The target was a DUF4269 domain-containing protein from Marinifilaceae, and the sequence used may be just one domain of it. The site lay on a set of strands bearing aromatic, aliphatic and charged side chains, bordered by loops and helices. No binding was measured: every structure and outcome here was computed.

Target sequence: MKTHTRFENIDYLKNGNEKQQRAYNLLTRCRVLEKLSPFDPILVGTIPINIDIESSDLDIICYCEDRDHFKKLLTAEFGHLIGFRIWATVDRPTQDTFAYFIMDGFVVEIVGKNIPTKKQVAYRNMIIENKLINQRGEAFRKRIVDLKHKGYKTEPAFRMELGLQGNSYNALLGLESEMS

Starting binder, a 63-residue minibinder with three helices: MKMSEKDRKLAEKLDKAFDAFVDVMDNPDDPELIAEVMDILDDEDISGSFLDALRDINVALNQ

This is the structural model for those sequences.
């Protein structure tokens, strides 16, 4: 199975680590991704690639061309949940919609952009990070998690382990063509 | 069906972080406020997608 198709659904979480299994059960029970299905949702971040820590959240990216439809759907489906907040850009070149809420101790974050989900930076970074973990093995993954427990964020942790210089947010994207 | 006290406390903390985020997005010409909000979001382990929006503002400020 190609790496790019692994993350098209959450089935890989079912038999994963403890937090991955909790995420699978929650997302399935509450039909979160099913409700977002019109918007090509993808779960991204650290939980999908087994570098999560206790504070790790559920980060869902979406592709939306119709922001009004997306905002109405988010409010209708999730607006009753604890902590629900939603905001959409008005005067920016990107037409982003941001929402979050809390479910069963998870912060769930949803971001919609007028960019196909597999072209969004969040997805591309996750794919690069996952390939690095697979290439470098379990000891490397554990060192990333150890750095995150010390307070480093994910991209800086990868850069430190790889000996990379440069701006934190874009350094990993430079590796993308070598890992396709 | 009881709301977890942990969830309630988390919601209150994130509500403050989201208010700060919205304030920056509504007034995108204060680099010190942007940096402060980025630190708040980082401390709450908010996703990179929210941080990406703040970074886009910084790019616009440097044009």
């Amino acid at each position: 199975m190609k790496t790019h198709t692994r993350f098209e659904n959450i089935d890989y979480l079912k038999n994963g680590n403890e937090k991955q299994q909790r995420a699978y059960n929650l997302l399935t029970r509450c039909r979160v991704l099913e409700k977002l299905s019109p918007f090509d949702p993808i779960l991204v971040g650290t939980i999908p690639i087994n570098i999560d820590i206790e504070s790790s959240d559920l980060d869902i990216i979406c592709y939306c061309e119709d922001r009004d439809h997306f905002k109405k759907l988010l409010t209708a489906e999730f607006g009753h949940l604890i902590g629900f907040r939603i905001w959409a850009t008005v005067d920016r070149p990107t037409q982003d919609t941001f929402a979050y809420f809390i479910m069963d101790g998870f912060v769930v974050e949803i971001v919609g952009k007028n960019i196909p989900t597999k072209k969004q930076v969040a997805y591309r970074n996750m794919i690069i990070e996952n390939k690095l973990i697979n290439q470098r093995g379990e000891a490397f993954r554990k060192r990333i998690v150890d750095l995150k427990h010390k307070g480093y964020k994910t991209e800086p942790a990868f850069r430190m382990e790889l000996g990379l210089q440069g701006n934190s947010y874009n350094a990993l994207l430079g590796l993308e063509s070598e890992m396709s | 069906m009881k709301m977890s006290e942990k969830d309630r406390k988390l919601a209150e903390k994130l509500d403050k972080a989201f208010d700060a985020f919205v304030d920056v997005m509504d007034n995108p010409d204060d680099p010190e406020l942007i940096a402060e909000v980025m630190d708040i979001l980082d401390d709450e382990d908010i996703s990179g997608s929210f941080l990406d929006a703040l970074r886009d503002i910084n790019v616009a400020l440097n044009q």

Each design was made from the best one so far, called the reference, and compared with it.

The first design was F50L+L51F, in helix 3. The binder's Phe50 had packed against the target's Phe98 and Val111, while its Leu51 grazed the target's Tyr169. Predicted binding stayed about level with the reference, which was kept. The new leucine met the target's Tyr100 and the new phenylalanine its Lys153, so one set of packing contacts seemed to substitute for another.

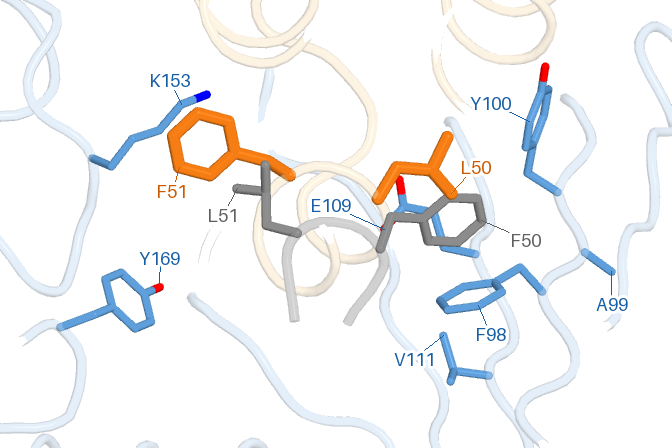
F50L+L51F near the target's Phe98, Tyr100, Val111 and Lys153, with old side chains gray, new ones orange and target residues blue. The close-ups each come from a single predicted structure, whose polar contacts are dashed; a bond that most other predictions lack is treated as absent in the text.

I46L changed a helix 2 isoleucine that only brushed the target's Asp57 and Glu109. In the model, it left the binder better at binding, and it became the reference. Leucine packed against the target's Glu109. It branches farther from the backbone than isoleucine, which probably suited both the helix and the reach to this surface.

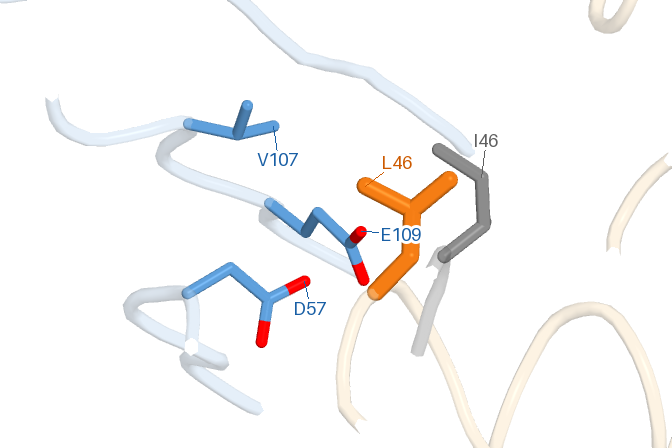
I46L beside the target's Asp57, Val107 and Glu109.

In L10I+D45E, the binder's Leu10 had rested on the target's Ile102 and Val107, and its Asp45 had hardly reached the target's Asp57. With both applied, predicted binding went up, and both were carried forward. The isoleucine lay against the target's Ile102 and Gly105, while the longer glutamate hydrogen-bonded to its Ser55. Either could have supplied the gain.

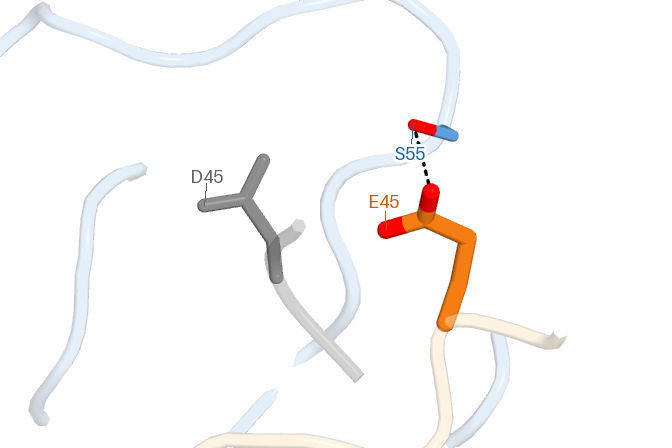
D45E by the target's Ser55, with the old binder laid onto the new pose.

F18M+G48V+R55L altered the binder's Phe18, which covered the target's Arg85, Ile86, Trp87 and Tyr100; Gly48, barely in reach of the target's Asp59; and Arg55, which lay on the target's Tyr169. Together they appeared to disfavor predicted binding strongly. The pose shifted. On the target, methionine missed Ile86, valine met Val121 and Ala122, and leucine stayed on Tyr169. Losing a broad ring or crowding a glycine loop could each have been responsible.

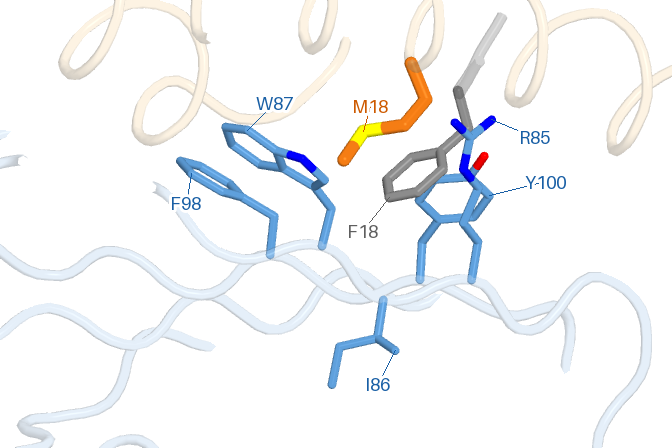
F18M among the target's Arg85, Ile86, Trp87 and Tyr100.

F50Y added a hydroxyl to a binder ring that now touched the target's Phe98, Tyr100, Glu109 and Val111. This form was predicted to perform far worse than the reference. Of those partners, tyrosine kept only Phe98. In this pose, the hydroxyl probably had no suitable partner to repay its burial.

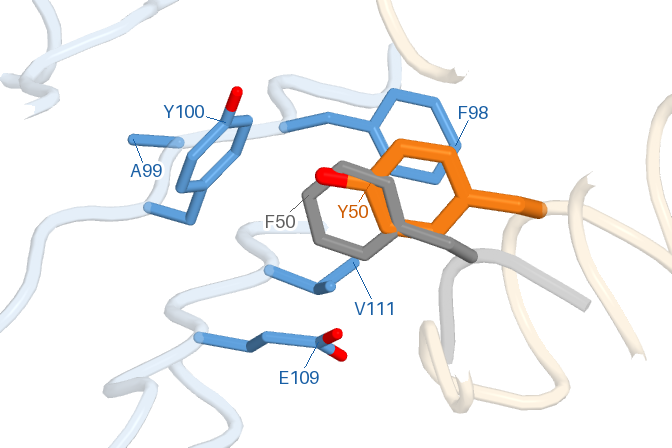
F50Y with the target's Phe98, Tyr100, Glu109 and Val111.

L46I restored the binder's original residue where leucine was packing on the target's Tyr100 and Glu109. Predicted binding fell far below the reference. Isoleucine again only skimmed the target's Asp57 and Glu109. Since the two side chains are isomers, the preference apparently came down to shape.

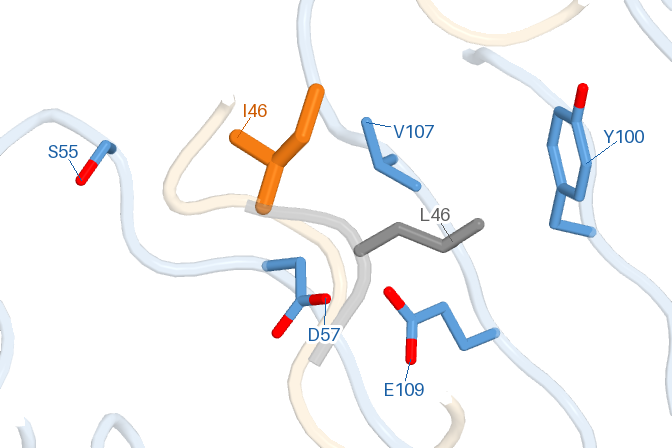
L46I near the target's Asp57, Tyr100 and Glu109.

F18Q+D26I+E45Y replaced the binder's Phe18 on the target's Arg85, Ile86, Trp87 and Tyr100, its Asp26 against the target's Trp87, and its Glu45, hydrogen-bonded to the target's Ser55. The model made this design much worse at binding and could not place it reliably. A polar amide seemed a poor substitute for a ring among aromatic neighbors, though the other replacements may have contributed.

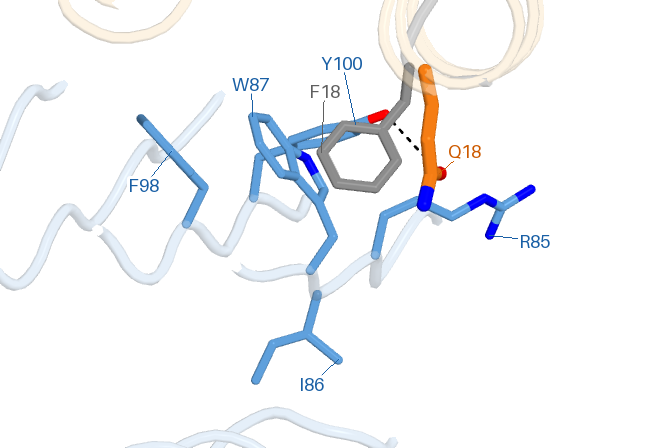
F18Q with the target's Arg85, Trp87 and Tyr100.

D42I+E45K removed two binder acids: Asp42, salt-bridged to the target's Lys153, and Glu45, hydrogen-bonded to the target's Ser55. Predicted binding went down. Isoleucine scarcely met the target's Lys153, and the new lysine touched its Ser55 without a hydrogen bond. The loss of these polar links was a plausible cause.

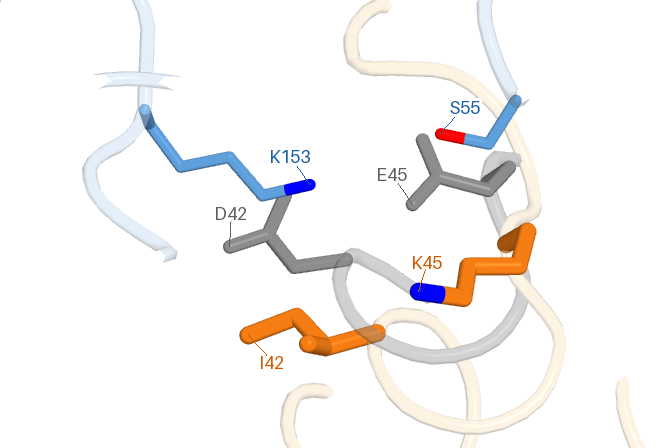
D42I+E45K opposite the target's Ser55 and Lys153.

R8M+R55K+D56G involved the binder's Arg8, on the target's Ile82, and its Arg55 and Asp56, which respectively packed against and hydrogen-bonded to the target's Tyr169. The set appeared unfavorable to predicted binding. Methionine and lysine kept the old partners, but glycine lost the hydrogen bond. That loss, or glycine's tendency to loosen a helix, may have been the cost.

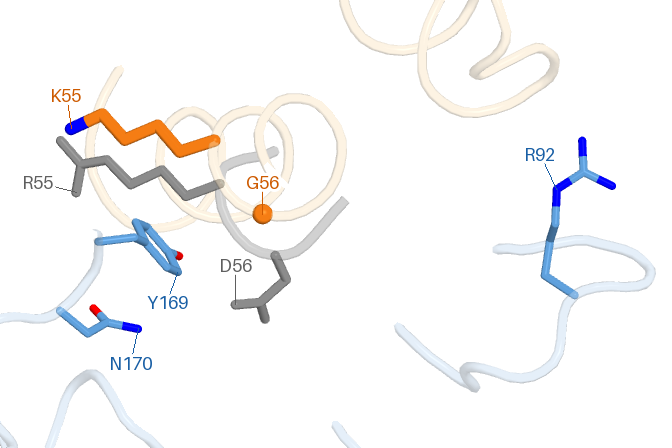
R55K+D56G near the target's Arg92, Tyr169 and Asn170.

In D15E+V22E+D42A, the binder's Asp15 and Asp42 had formed salt bridges with the target's Arg85 and Lys153, respectively, and its Val22 had touched the target's Trp87. This form performed worse than the reference in the prediction. Both original bridges disappeared, although the alanine made a backbone hydrogen bond with the target's Lys153. The binder's Glu22 stayed on the target's Trp87 and formed its own bridge to Arg85, apparently too little compensation.

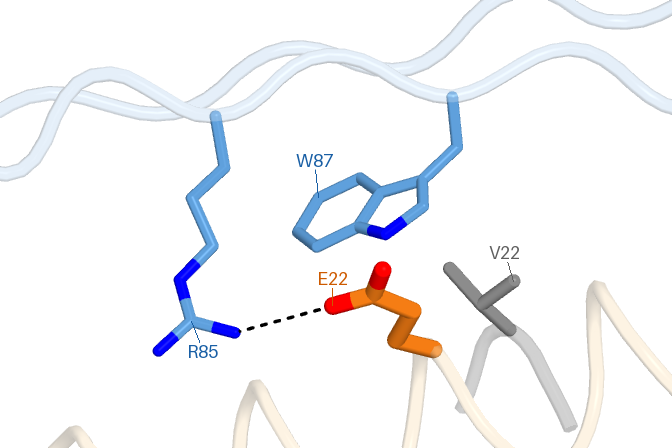
V22E beside the target's Arg85 and Trp87.

R8K+F18L+D26A changed three helix 1 residues: Arg8 on the target's Ile82, Phe18 on the target's patch around Trp87 and Tyr100, and Asp26 on that same tryptophan. Computed binding dropped sharply, and no trustworthy pose emerged. Methionine, glutamine and leucine at binder position 18 had now all accompanied large losses. That suggested a need for the ring, although it was never replaced alone.

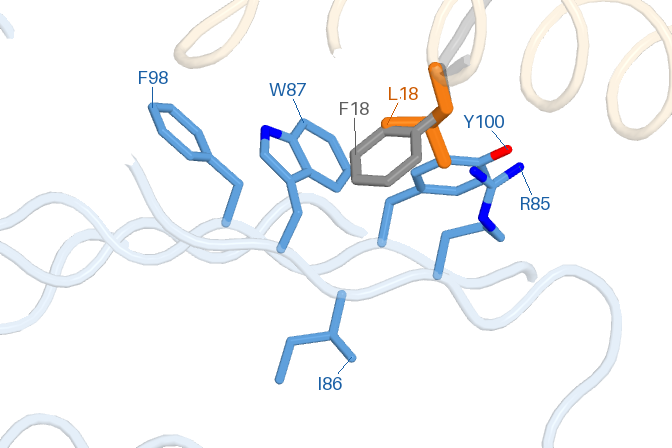
F18L against the target's Arg85, Ile86, Trp87 and Tyr100.

M25F+F50A+I57L replaced the binder's Met25, on the target's Trp87 and Phe98; its Phe50, on the target's Phe98, Tyr100, Glu109 and Val111; and its Ile57, on the target's Arg92. In the model, the binder became much worse at binding, with no dependable placement. Alanine probably left a gap that phenylalanine, or the earlier leucine, could fill, but its effect was not isolated.

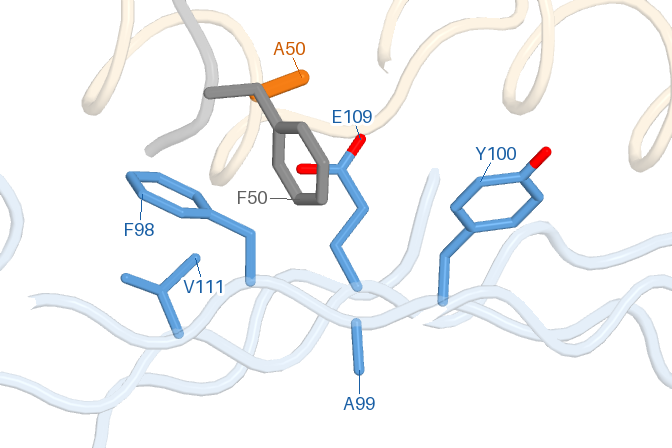
F50A near the target's Phe98, Tyr100 and Val111, with the variant laid onto the earlier design's pose.

In L46M+S47Q+D52G, the binder's Leu46 had packed on the target's Tyr100 and Glu109, while its Ser47 and Asp52 made backbone hydrogen bonds with the target's Glu109 and Tyr169, respectively. Predicted binding went down. The pose moved and all three new residues made only glancing contact, the methionine near the target's Val121, Asn125 and Asn170. This stretch of the binder seemed to have lost its footing.

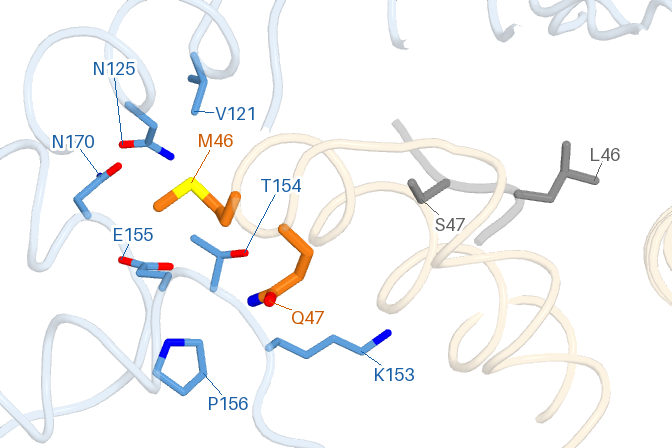
L46M+S47Q near the target's Val121, Asn125, Glu155 and Asn170, with the old binder laid onto the new pose.

P28S+F50Y+L51V changed the binder's Phe50, still on the target's Phe98, Tyr100, Glu109 and Val111, along with Pro28 and Leu51, neither in steady contact. Together they appeared to favor predicted binding, and this design became the reference. The pose shifted. Tyrosine now packed on the target's Thr89, Asp96, Phe98 and Val111 and hydrogen-bonded to Asp96, while valine settled on the target's Tyr100, Val107 and Glu109. Both made backbone hydrogen bonds with that glutamate; the serine stayed off the interface.

F50Y alone had been strongly unfavorable, so its value depended on the accompanying replacements. Most likely, the smaller valine allowed a pose in which the hydroxyl found a partner, though a role for P28S could not be excluded.

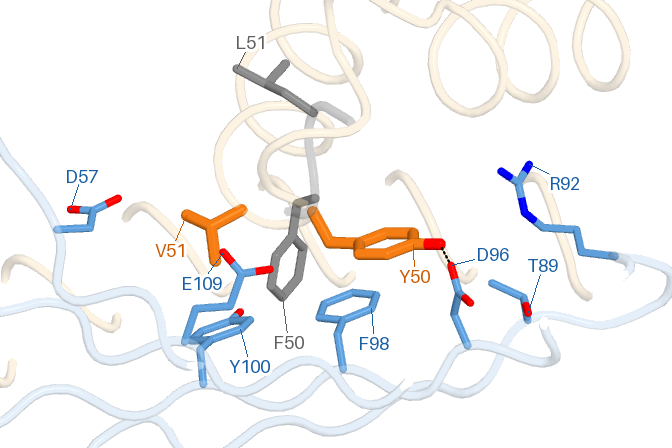
F50Y+L51V among the target's Thr89, Asp96, Phe98, Tyr100 and Glu109.

In M25Q+L41M+N58E, the binder's Met25 had packed on the target's Trp87, its Leu41 had grazed the target's Arg92, and its Asn58 had no stable partner. This form was predicted to outperform the reference and took its place. Glutamine added a hydrogen bond to the target's Trp87, methionine packed on the same ring, and glutamate remained out of contact. The binder's Glu45 also gained a salt bridge to the target's Arg92. Fuller coverage of the tryptophan was a likely reason, with the credit undivided.

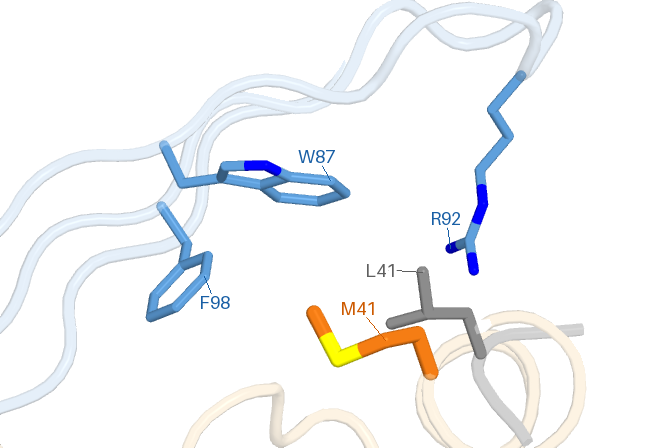
L41M beside the target's Trp87, Arg92 and Phe98.

F21Y+E44M+E45Q changed the binder's Phe21, on the target's Trp87, and two glutamates. Both were salt-bridged to the target's Arg92, and the binder's Glu44 also to the target's Lys113. Predicted binding declined. Tyrosine stayed on the tryptophan, but the neutral replacements lost the bridges, and the binder's Gln25 and Met41 left the ring. This basic edge of the site seemed to prefer acids.

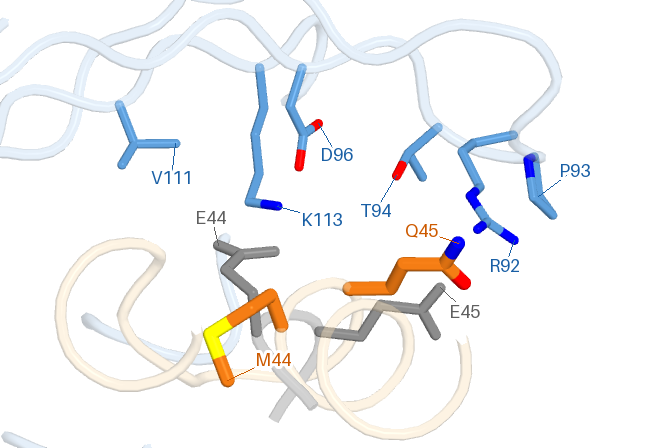
E44M+E45Q near the target's Arg92, Asp96 and Lys113.

D23R+M41L+Y50F replaced the binder's Asp23, which had no steady contact; its Met41, on the target's Trp87; and its Tyr50, which packed widely and hydrogen-bonded to the target's Arg92 and Asp96. The model left this binder far worse at binding and gave no reliable pose. Phenylalanine had served in the earlier arrangement, but the shifted one may have depended on the hydroxyl. The other two replacements remained possible causes.

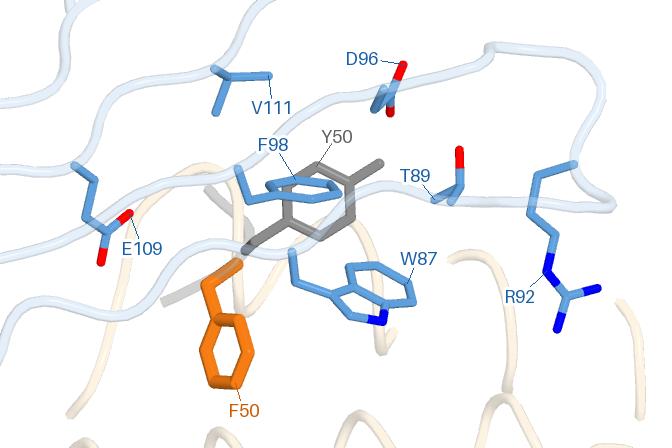
Y50F with the target's Trp87, Arg92, Asp96 and Phe98.

L54Y enlarged a helix 3 leucine that packed on the target's Phe98. With this replacement, predicted binding went down steeply. Tyrosine met the target's Tyr100 instead, and contacts changed as far away as the start of the binder's helix 1. The ring was probably too bulky for the leucine's place.

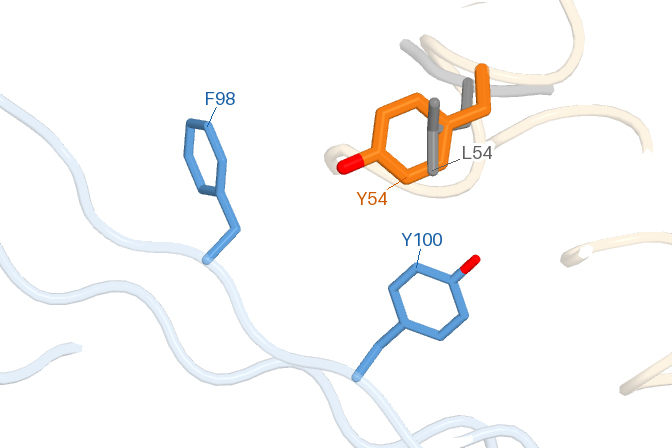
L54Y by the target's Phe98 and Tyr100.

The best design overall carried L10I+M25Q+P28S+L41M+D45E+I46L+F50Y+L51V+N58E. It was predicted to bind far better than the starting binder, with a confidently modelled interface.

Final sequence: MKMSEKDRKIAEKLDKAFDAFVDVQDNSDDPELIAEVMDIMDDEELSGSYVDALRDIEVALNQ

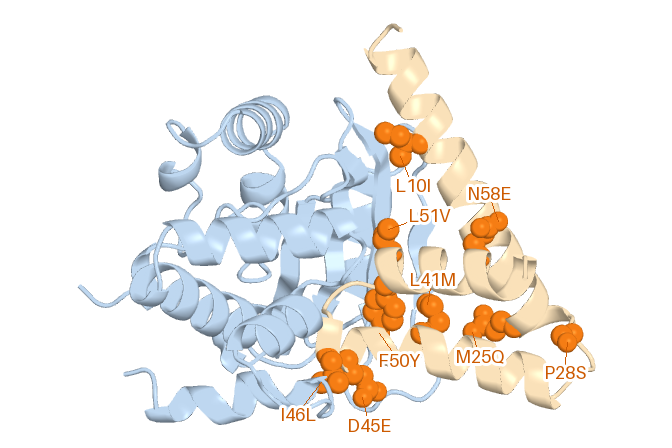
The final complex, with the target pale blue, the binder pale orange and side chains that differ from the start as orange spheres.

The predictions favored a binder that covered the target's Trp87, Phe98 and Tyr100 with closely fitted side chains. On the binder, that meant phenylalanine at 18, leucine at 54, and Gln25 with Met41 around the target's tryptophan. Binder Tyr50 was favored in the company of Val51, where its hydroxyl could reach the target's Arg92 and Asp96. Leucine beat isoleucine at binder position 46, although that comparison preceded the shift that put it on the target's Tyr169. The binder's Ile10 and Leu14 extended the nonpolar contact over the target's Ile102 and Val107.

Around this core, the predictions favored acids facing the target's basic residues: binder Asp15 and Asp19 toward Arg85, and binder Asp42, Glu44 and Glu45 toward Arg92, with Glu44 also reaching Lys113. The clearest things to avoid were isoleucine at binder position 46, tyrosine at 54, and tyrosine at 50 without its accompanying replacements. On evidence from combined replacements only, the predictions also argued against removing the ring at 18, stripping the acids from helix 2, or putting glycine into helix 3.